Target sequence: MQDIIESGKLGTLIEIESHYDYFKTRPVVTQDMIFNLGIHTIDQMIALFGIPDRTDYDVKGILNKEEGADDYFDIKLYYGKLKVSVKTSLFVKLPYPRFLVHGTNGSFMKYSQGHLFAKSAQEPIKASFLQEPEDNWGVLSYMDEYGNDITTRIPSRVTDYGKIYDDLYACIYQGKAPYVKAEEVVAVLNIAEEAEKAAGN

Starting binder sequence: GRVIRIGEDLLLRVRRRRPHLAEVEILDDDGNVLLSFPEIVAKLDDDDDVSEEDPKSALSFFIERFYNRELILN

In silico complex, binder last:
Amino acid sequence: MQDIIESGKLGTLIEIESHYDYFKTRPVVTQDMIFNLGIHTIDQMIALFGIPDRTDYDVKGILNKEEGADDYFDIKLYYGKLKVSVKTSLFVKLPYPRFLVHGTNGSFMKYSQGHLFAKSAQEPIKASFLQEPEDNWGVLSYMDEYGNDITTRIPSRVTDYGKIYDDLYACIYQGKAPYVKAEEVVAVLNIAEEAEKAAGN
Amino acid sequence: GRVIRIGEDLLLRVRRRRPHLAEVEILDDDGNVLLSFPEIVAKLDDDDDVSEEDPKSALSFFIERFYNRELILN
């Protein structure tokens, strides 16, 4: 997704949707949906675009109302003409794409991202050392410089969890600055705290 | 806060800064700070609850952010 955005193939970005959703019919007492899931999905947008110019929050507790817990959030991050929606909902029976990106010259869509660690915190984290199936690859559609309508699949990256320990070693012993910057962590935290205050619970 | 051994020559210390913000410090055996970085914590009252049986869990947020960012590279 980052490489596609940086290529300029989509033109000026207009809208991005990030969806990490479930379907539940009974209360699910998960502590702090925003702070267990939202911090990761917000961080991905901060990594791409930095601190937004403006934010809006729609946060609800419907099934979890009596527990005082959220089961829906929709956080808008605004970057000039670009609107980014970061959404997690327990009320999605027909799935959204994990990512949907629209620009003035094309779009990108991906239904599968593999995993977020927050969901699997109690199970062994399995590194995705295998290529995802082609059906899970992203789809890029854009107009080329000749006016042709191009549609192609974008192969998913293979993740190597060993890289994190090499990076940590370099930070500890070789003076490398951490990949995730302190100001980015604080920015994500500030957004998450504002969303929590906006909750109607 | 509590200091926990996470490797042969490495110790970890977590200091709560805000309800959802901790500072994580990696120390040598002499107590020198080798690395300091912020972490977002989900629980307000469990910022000292780092298990000696699973010291890597104290680094889980650093690990998860790194790999979740890798997922958006393509």
């Amino acid at each position: 997704m980052q490489d596609i955005i940086e290529s300029g193939k989509l033109g000026t970005l207009i809208e991005i949707e990030s969806h990490y959703d479930y379907f539940k019919t009974r209360p699910v007492v998960t502590q702090d949906m925003i702070f267990n899931l939202g911090i990761h999905t917000i961080d991905q947008m901060i990594a791409l675009f930095g601190i937004p110019d403006r934010t809006d929050y729609d946060v609800k507790g419907i099934l979890n109302k009596e527990e005082g817990a959220d089961d829906y959030f929709d956080i808008k991050l605004y970057y000039g003409k670009l609107k980014v929606s970061v959404k997690t909902s327990l009320f999605v029976k027909l799935p959204y794409p994990r990512f949907l990106v629209h620009g003035t010259n094309g779009s990108f869509m991906k239904y599968s991202q593999g995993h977020l660690f927050a969901k699997s915190a109690q199970e062994p984290i399995k590194a995705s050392f295998l290529q995802e199936p082609e059906d899970n690859w992203g789809v890029l559609s854009y107009m080329d410089e000749y006016g042709n309508d191009i549609t192609t699949r974008i192969p998913s990256r293979v993740t190597d969890y060993g890289k994190i320990y090499d990076d940590l070693y370099a930070c500890i012993y070789q003076g490398k600055a951490p990949y995730v910057k302190a100001e980015e962590v604080v920015a994500v935290l500030n957004i998450a705290e504002e969303a929590e205050k906006a909750a109607g619970n | 806060g509590r200091v926990i051994r996470i490797g042969e020559d490495l110790l970890l210390r977590v200091r709560r800064r805000r309800p959802h913000l901790a500072e994580v410090e990696i120390l040598d055996d002499d107590g020198n700070v080798l690395l300091s970085f912020p972490e977002i914590v989900a629980k307000l009252d469990d910022d000292d609850d780092v298990s000696e049986e699973d010291p890597k869990s104290a680094l889980s947020f650093f690990i998860e952010r790194f790999y979740n960012r890798e997922l958006i590279l393509n």

The target is a Gfo/Idh/MocA-like oxidoreductase C-terminal domain-containing protein from Erysipelotrichales, possibly just one domain of it. The site is largely helical, mixing nonpolar residues such as I164 and L189 with acidic ones such as D43, E184 and E193. The 74-residue minibinder meets it with a helix, strands and loops.

All structures and binding effects here are computed, not measured. Each variant is compared with the parent sequence, the best design so far, and its mutations carry forward only if it becomes the new parent.

## R69L+L73W

Binder R69 forms salt bridges with target D43 and E184, while binder L73 rests against target Q2 and R157. How does R69L+L73W affect binding?

Very negatively, the prediction says. No reliable binding pose emerges. Losing two salt bridges is a plausible cause, but the bulky tryptophan could also contribute.

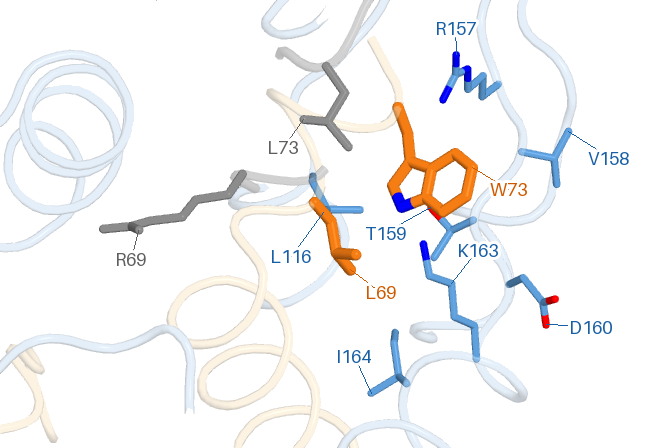
R69L+L73W near target R157, T159 and K163, with old side chains gray, new ones orange and target residues blue. Each close-up shows one of several predicted models, with close polar atoms joined by dashes; a bond that most other predictions lack is treated as absent in the text.

## L34I+I72Q

Binder L34 touches target I172, and binder I72 lies against target M1, Q44, L48 and F99. Is L34I+I72Q favourable or unfavourable?

Neither; it is predicted to be neutral. I34 still meets I172, while Q72 hydrogen-bonds to target Q44 and R98. Those polar contacts may offset the lost packing.

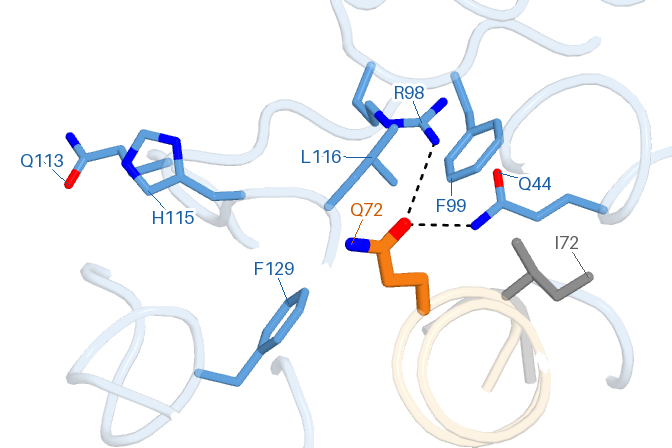
I72Q with target Q44, R98 and F99.

## L34N+K56D

Binder L34 sits against target I172, and K56 has no lasting target contact. Does L34N+K56D enhance binding?

No, predicted binding is diminished. N34 remains beside I172, and D56 only grazes target A121 and Q122. A polar amide may suit I172 poorly, though the charge reversal at 56 could also be responsible.

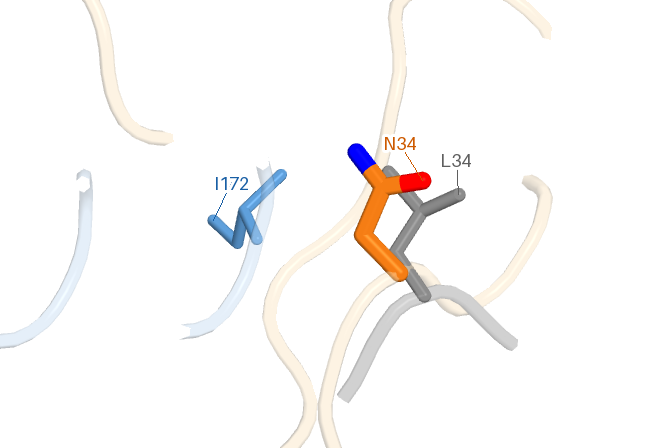
L34N beside target I172.

## N68A

Binder N68 hydrogen-bonds to target H40 and touches L116, while its backbone bonds to target Q44. Is N68A a favourable change?

It is neutral in the model. Alanine keeps the backbone bond and touches target H40, Q44 and F117, so the side-chain hydrogen bond seems dispensable.

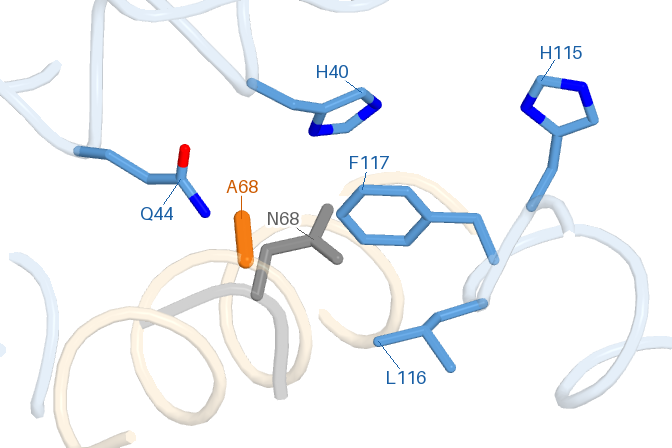
N68A with target H40, Q44 and F117.

## R69N

Besides pairing with target D43 and E184, binder R69 lies against A47, Y179 and V180. Would you expect R69N to loosen the binder's hold?

Yes, the predicted hold loosens drastically, leaving no trustworthy pose. Asparagine is polar but short and uncharged, which suggests this spot needs arginine's reach and charge. Losing R69 could likewise account for the R69L+L73W result.

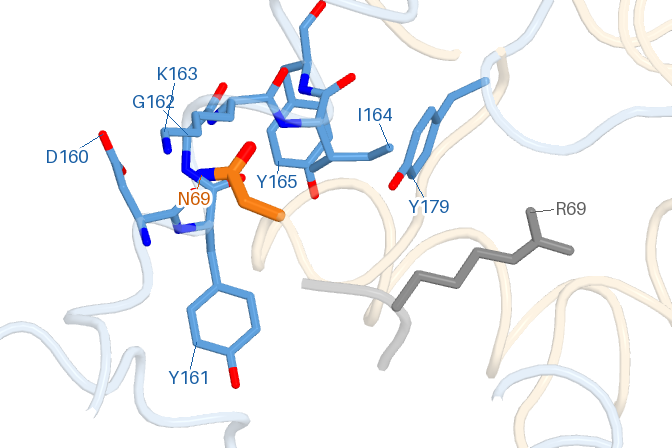
R69N with target K163, I164 and Y179.

## F66L

Binder F66 nestles among target K163, I164, D167 and Y179. What impact does F66L have?

A strongly negative one, by prediction: the complex can no longer be modelled with confidence. Leucine is also hydrophobic, so the ring's size and flat face are probably what matter.

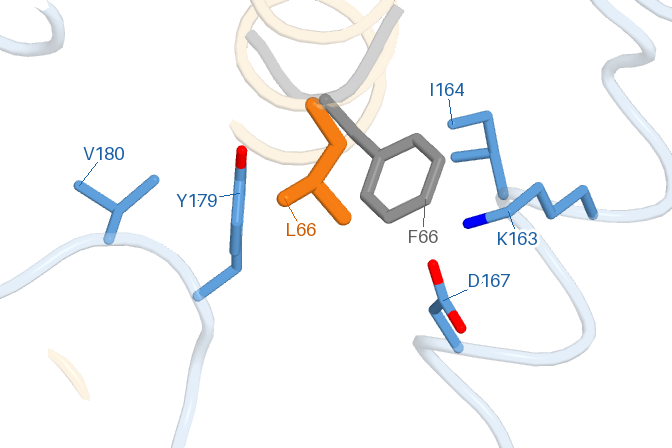
F66L among target K163, I164, D167 and Y179.

## R65M

Binder R65 lies along target D43, V180 and V185. Does R65M help or hurt?

Neither, according to the model. Methionine keeps contact with D43 and V180 and adds target H40. A long, uncharged chain can apparently stand in for this arginine.

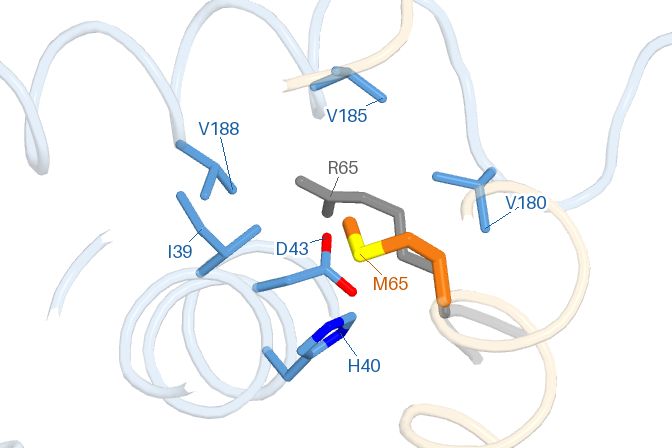
R65M with target H40, D43, V180 and V185.

## L59M

Binder L59 only brushes target L168. Is binding enhanced by L59M?

No, predicted binding is essentially unaltered. Methionine makes the same glancing contact, as might be expected of a conservative swap at the interface's edge.

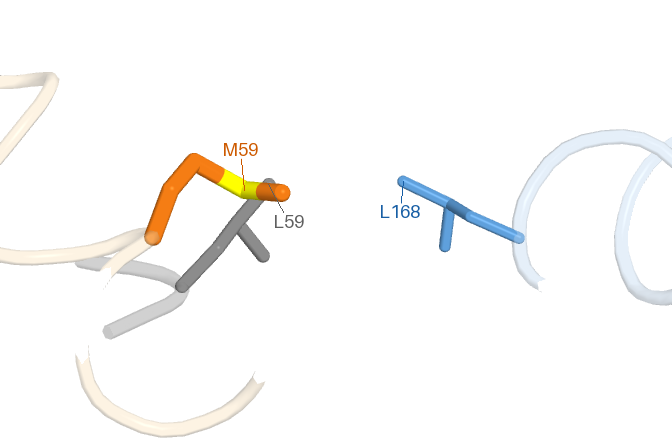
L59M near target L168.

## R18L

On the first strand, binder R18 hydrogen-bonds to target N190 and forms a salt bridge with E193. Is R18L a change for the better?

No, the prediction is unfavourable. Leucine can make neither interaction and finds no stable target contact, which likely explains the decline.

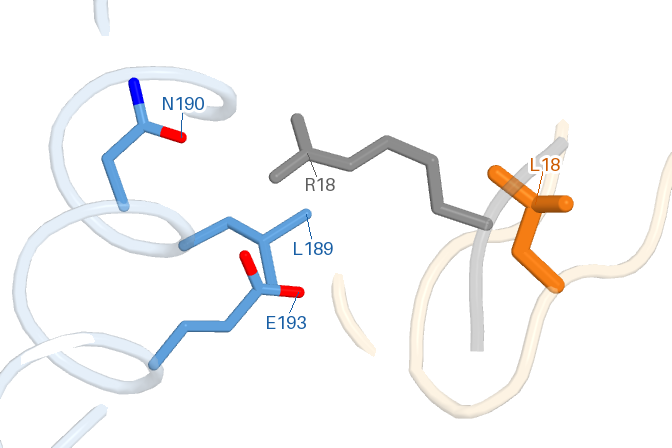
R18L with target L189, N190 and E193.

## N68M

Binder N68 still has its hydrogen bond to target H40 and its contact with L116. Would N68M weaken the hold?

No, it is predicted to tighten it, and this variant becomes the parent sequence. Methionine keeps the backbone bond to target Q44, packs against H40 and Q44, and reaches target Y20. Since alanine was neutral, the gain probably comes from the longer nonpolar chain filling more space.

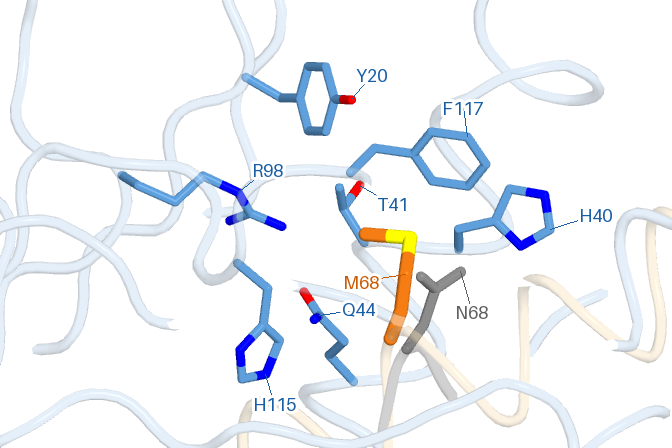
N68M with target Y20, H40 and Q44.

## H20R

Binder H20, in a loop, touches target F35. How would you describe the effect of H20R?

Positive, the model suggests, and H20R joins N68M in the parent. Arginine keeps F35, adds target L189 and forms a salt bridge with E196. Its long stem and charged tip seem well matched to a nonpolar patch bordered by acids.

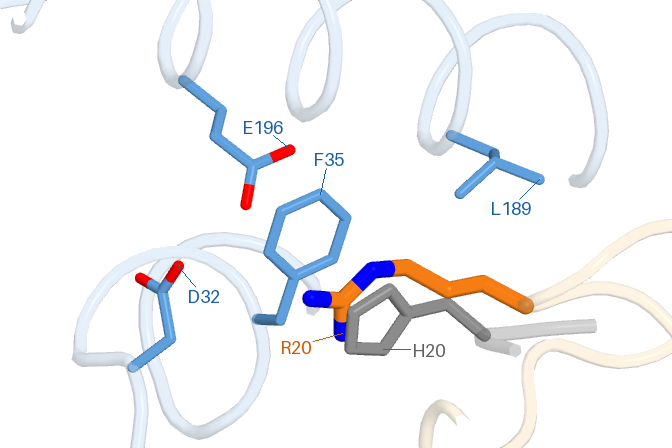
H20R with target D32, F35, L189 and E196.

## E39K

Binder E39, on the third strand, makes only faint contact with target V185. Is E39K favourable or unfavourable?

Unfavourable, as modelled. Lysine has no persistent target contact, and several contacts elsewhere come and go. These changes offer no clear explanation.

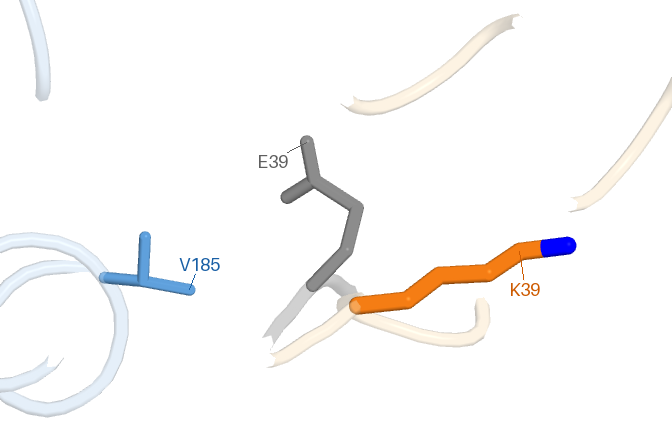
E39K near target V185.

## F62I+E64M

Binder F62 contacts target I164 and L168, and binder E64 contacts target H40 and F117. Does F62I+E64M improve binding?

Yes, predicted binding is enhanced, and both mutations enter the parent. I62 retains only I164 and M64 only H40, while binder F66 gains target V180. The contacts do not readily explain the improvement, and neither mutation can be credited alone.

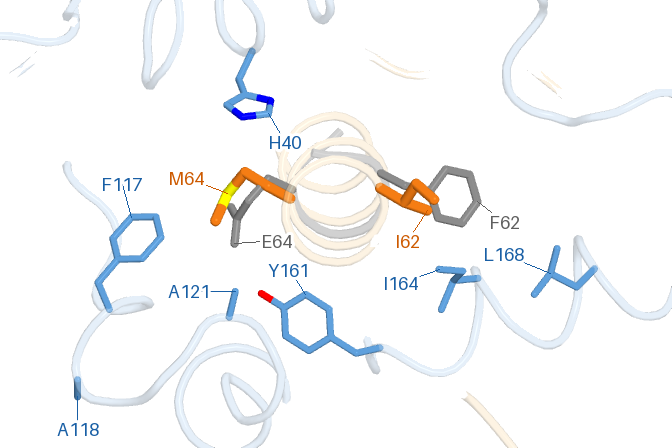
F62I+E64M with target H40, F117, I164 and L168.

## R65S

In this parent, binder R65 packs against target D43 and V180 and also forms a salt bridge with D43. Is R65S a favourable change?

No, it is computed to be unfavourable. Serine hydrogen-bonds to D43 and still touches V180, but the salt bridge is gone. Because methionine was tolerated in an earlier parent, lost length may matter more than lost charge.

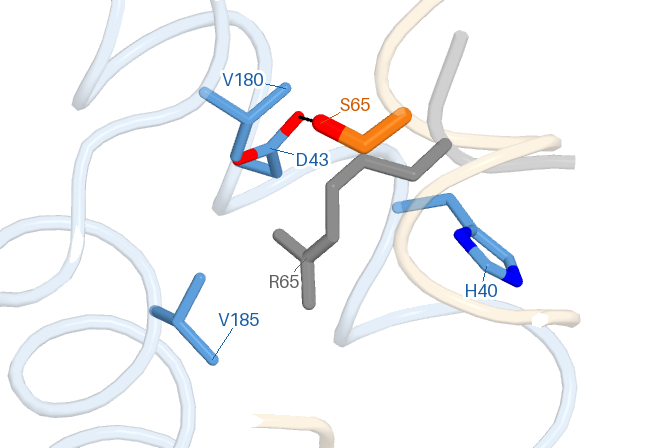
R65S with target D43 and V180.

## L59W

Binder L59 now has no consistent target contact. Would you expect L59W to loosen the hold?

No, the modelled hold is about the same. Tryptophan reaches target I164, Y165 and L168, but binder I62 loses I164 and binder F66 loses V180. The gains and losses may cancel.

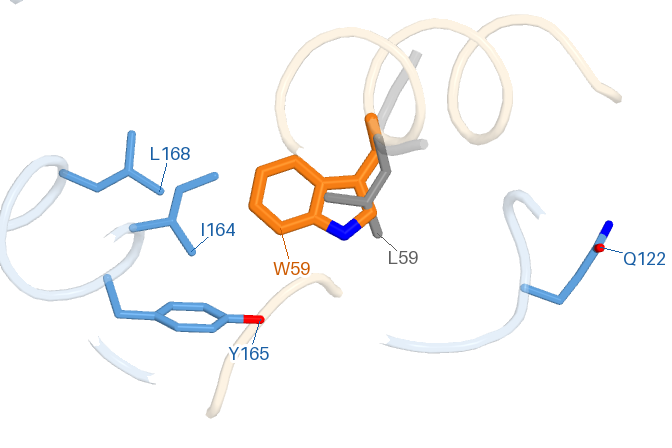
L59W with target I164, Y165 and L168.

## I72V

Binder I72 touches target M1, Q44 and L48, and its backbone hydrogen-bonds to that of Q2. What does I72V do to binding?

Very little, in the prediction. Valine preserves those contacts and adds target F99. Together with the earlier glutamine variant, this suggests a tolerant position.

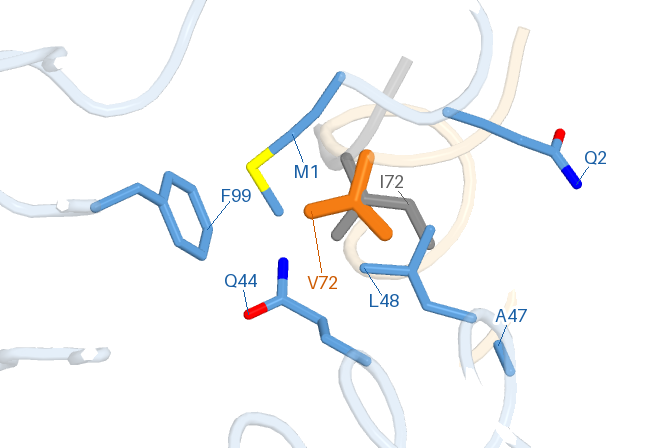
I72V with target M1, Q2, Q44, L48 and F99.

## M64I+E70R

Binder M64 rests on target H40, while binder E70 hydrogen-bonds to target T159 and forms a salt bridge with K163. Does M64I+E70R help or hurt?

It is predicted to hurt badly, and the pose shifts. Binder I64 has no lasting target contact, and R70 pairs with target D43 and E184, the partners of binder R69 in the parent. Binder F66 and R69 both lose target Y179. Competition between the arginines may displace the helix, though M64I could share the blame.

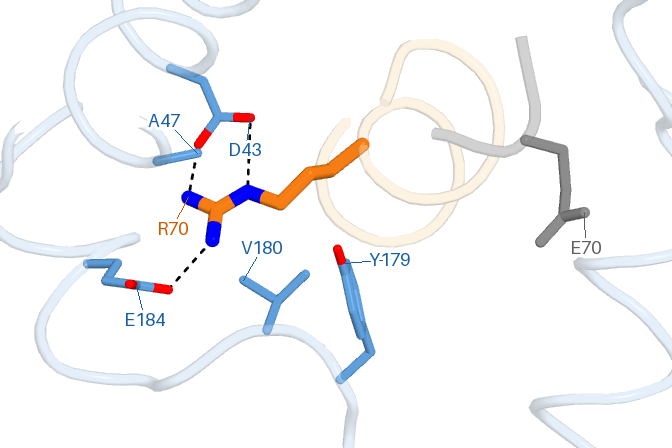
E70R with target D43, Y179 and E184.

## What the target wants

The best design carries H20R+F62I+E64M+N68M. It has a confidently modelled interface and is predicted to bind far better than the starting design.

Final binder sequence: GRVIRIGEDLLLRVRRRRPRLAEVEILDDDGNVLLSFPEIVAKLDDDDDVSEEDPKSALSFIIMRFYMRELILN

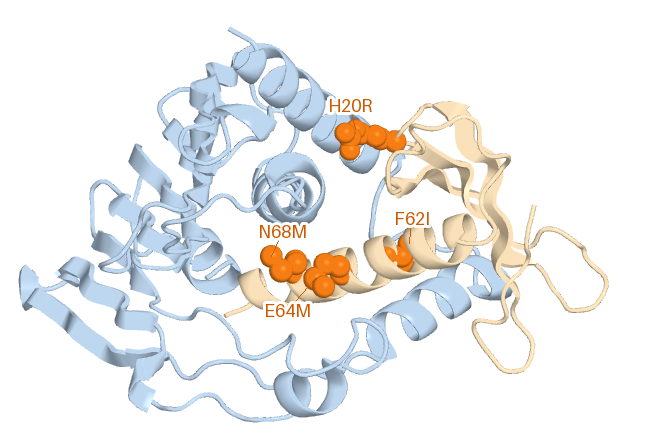
The whole final complex, with the target pale blue, the binder pale orange and the side chains that differ from the start as orange spheres.

The predictions favour two anchors on the binder's helix: phenylalanine at 66, against target K163, I164, D167 and Y179, and arginine at 69, pairing with target D43 and E184. Around them, they favour a long side chain at 65 and methionine at 68, reaching target Y20. Isoleucine at 62 and methionine at 64 are supported only as a pair.

Away from the helix, the models favour arginines at binder positions 18 and 20, which meet target E193 and, in the final complex, D32 and E196. A nonpolar residue at 34 looks the safer partner for target I172. Binder positions 59 and 72 appear flexible, with no predicted gain from the changes tried.

The predictions argue against shrinking binder F66, R69 or R65, removing R18, or placing lysine at 39. They also favour keeping binder E70, paired with target K163, although its charge reversal was tested only alongside M64I.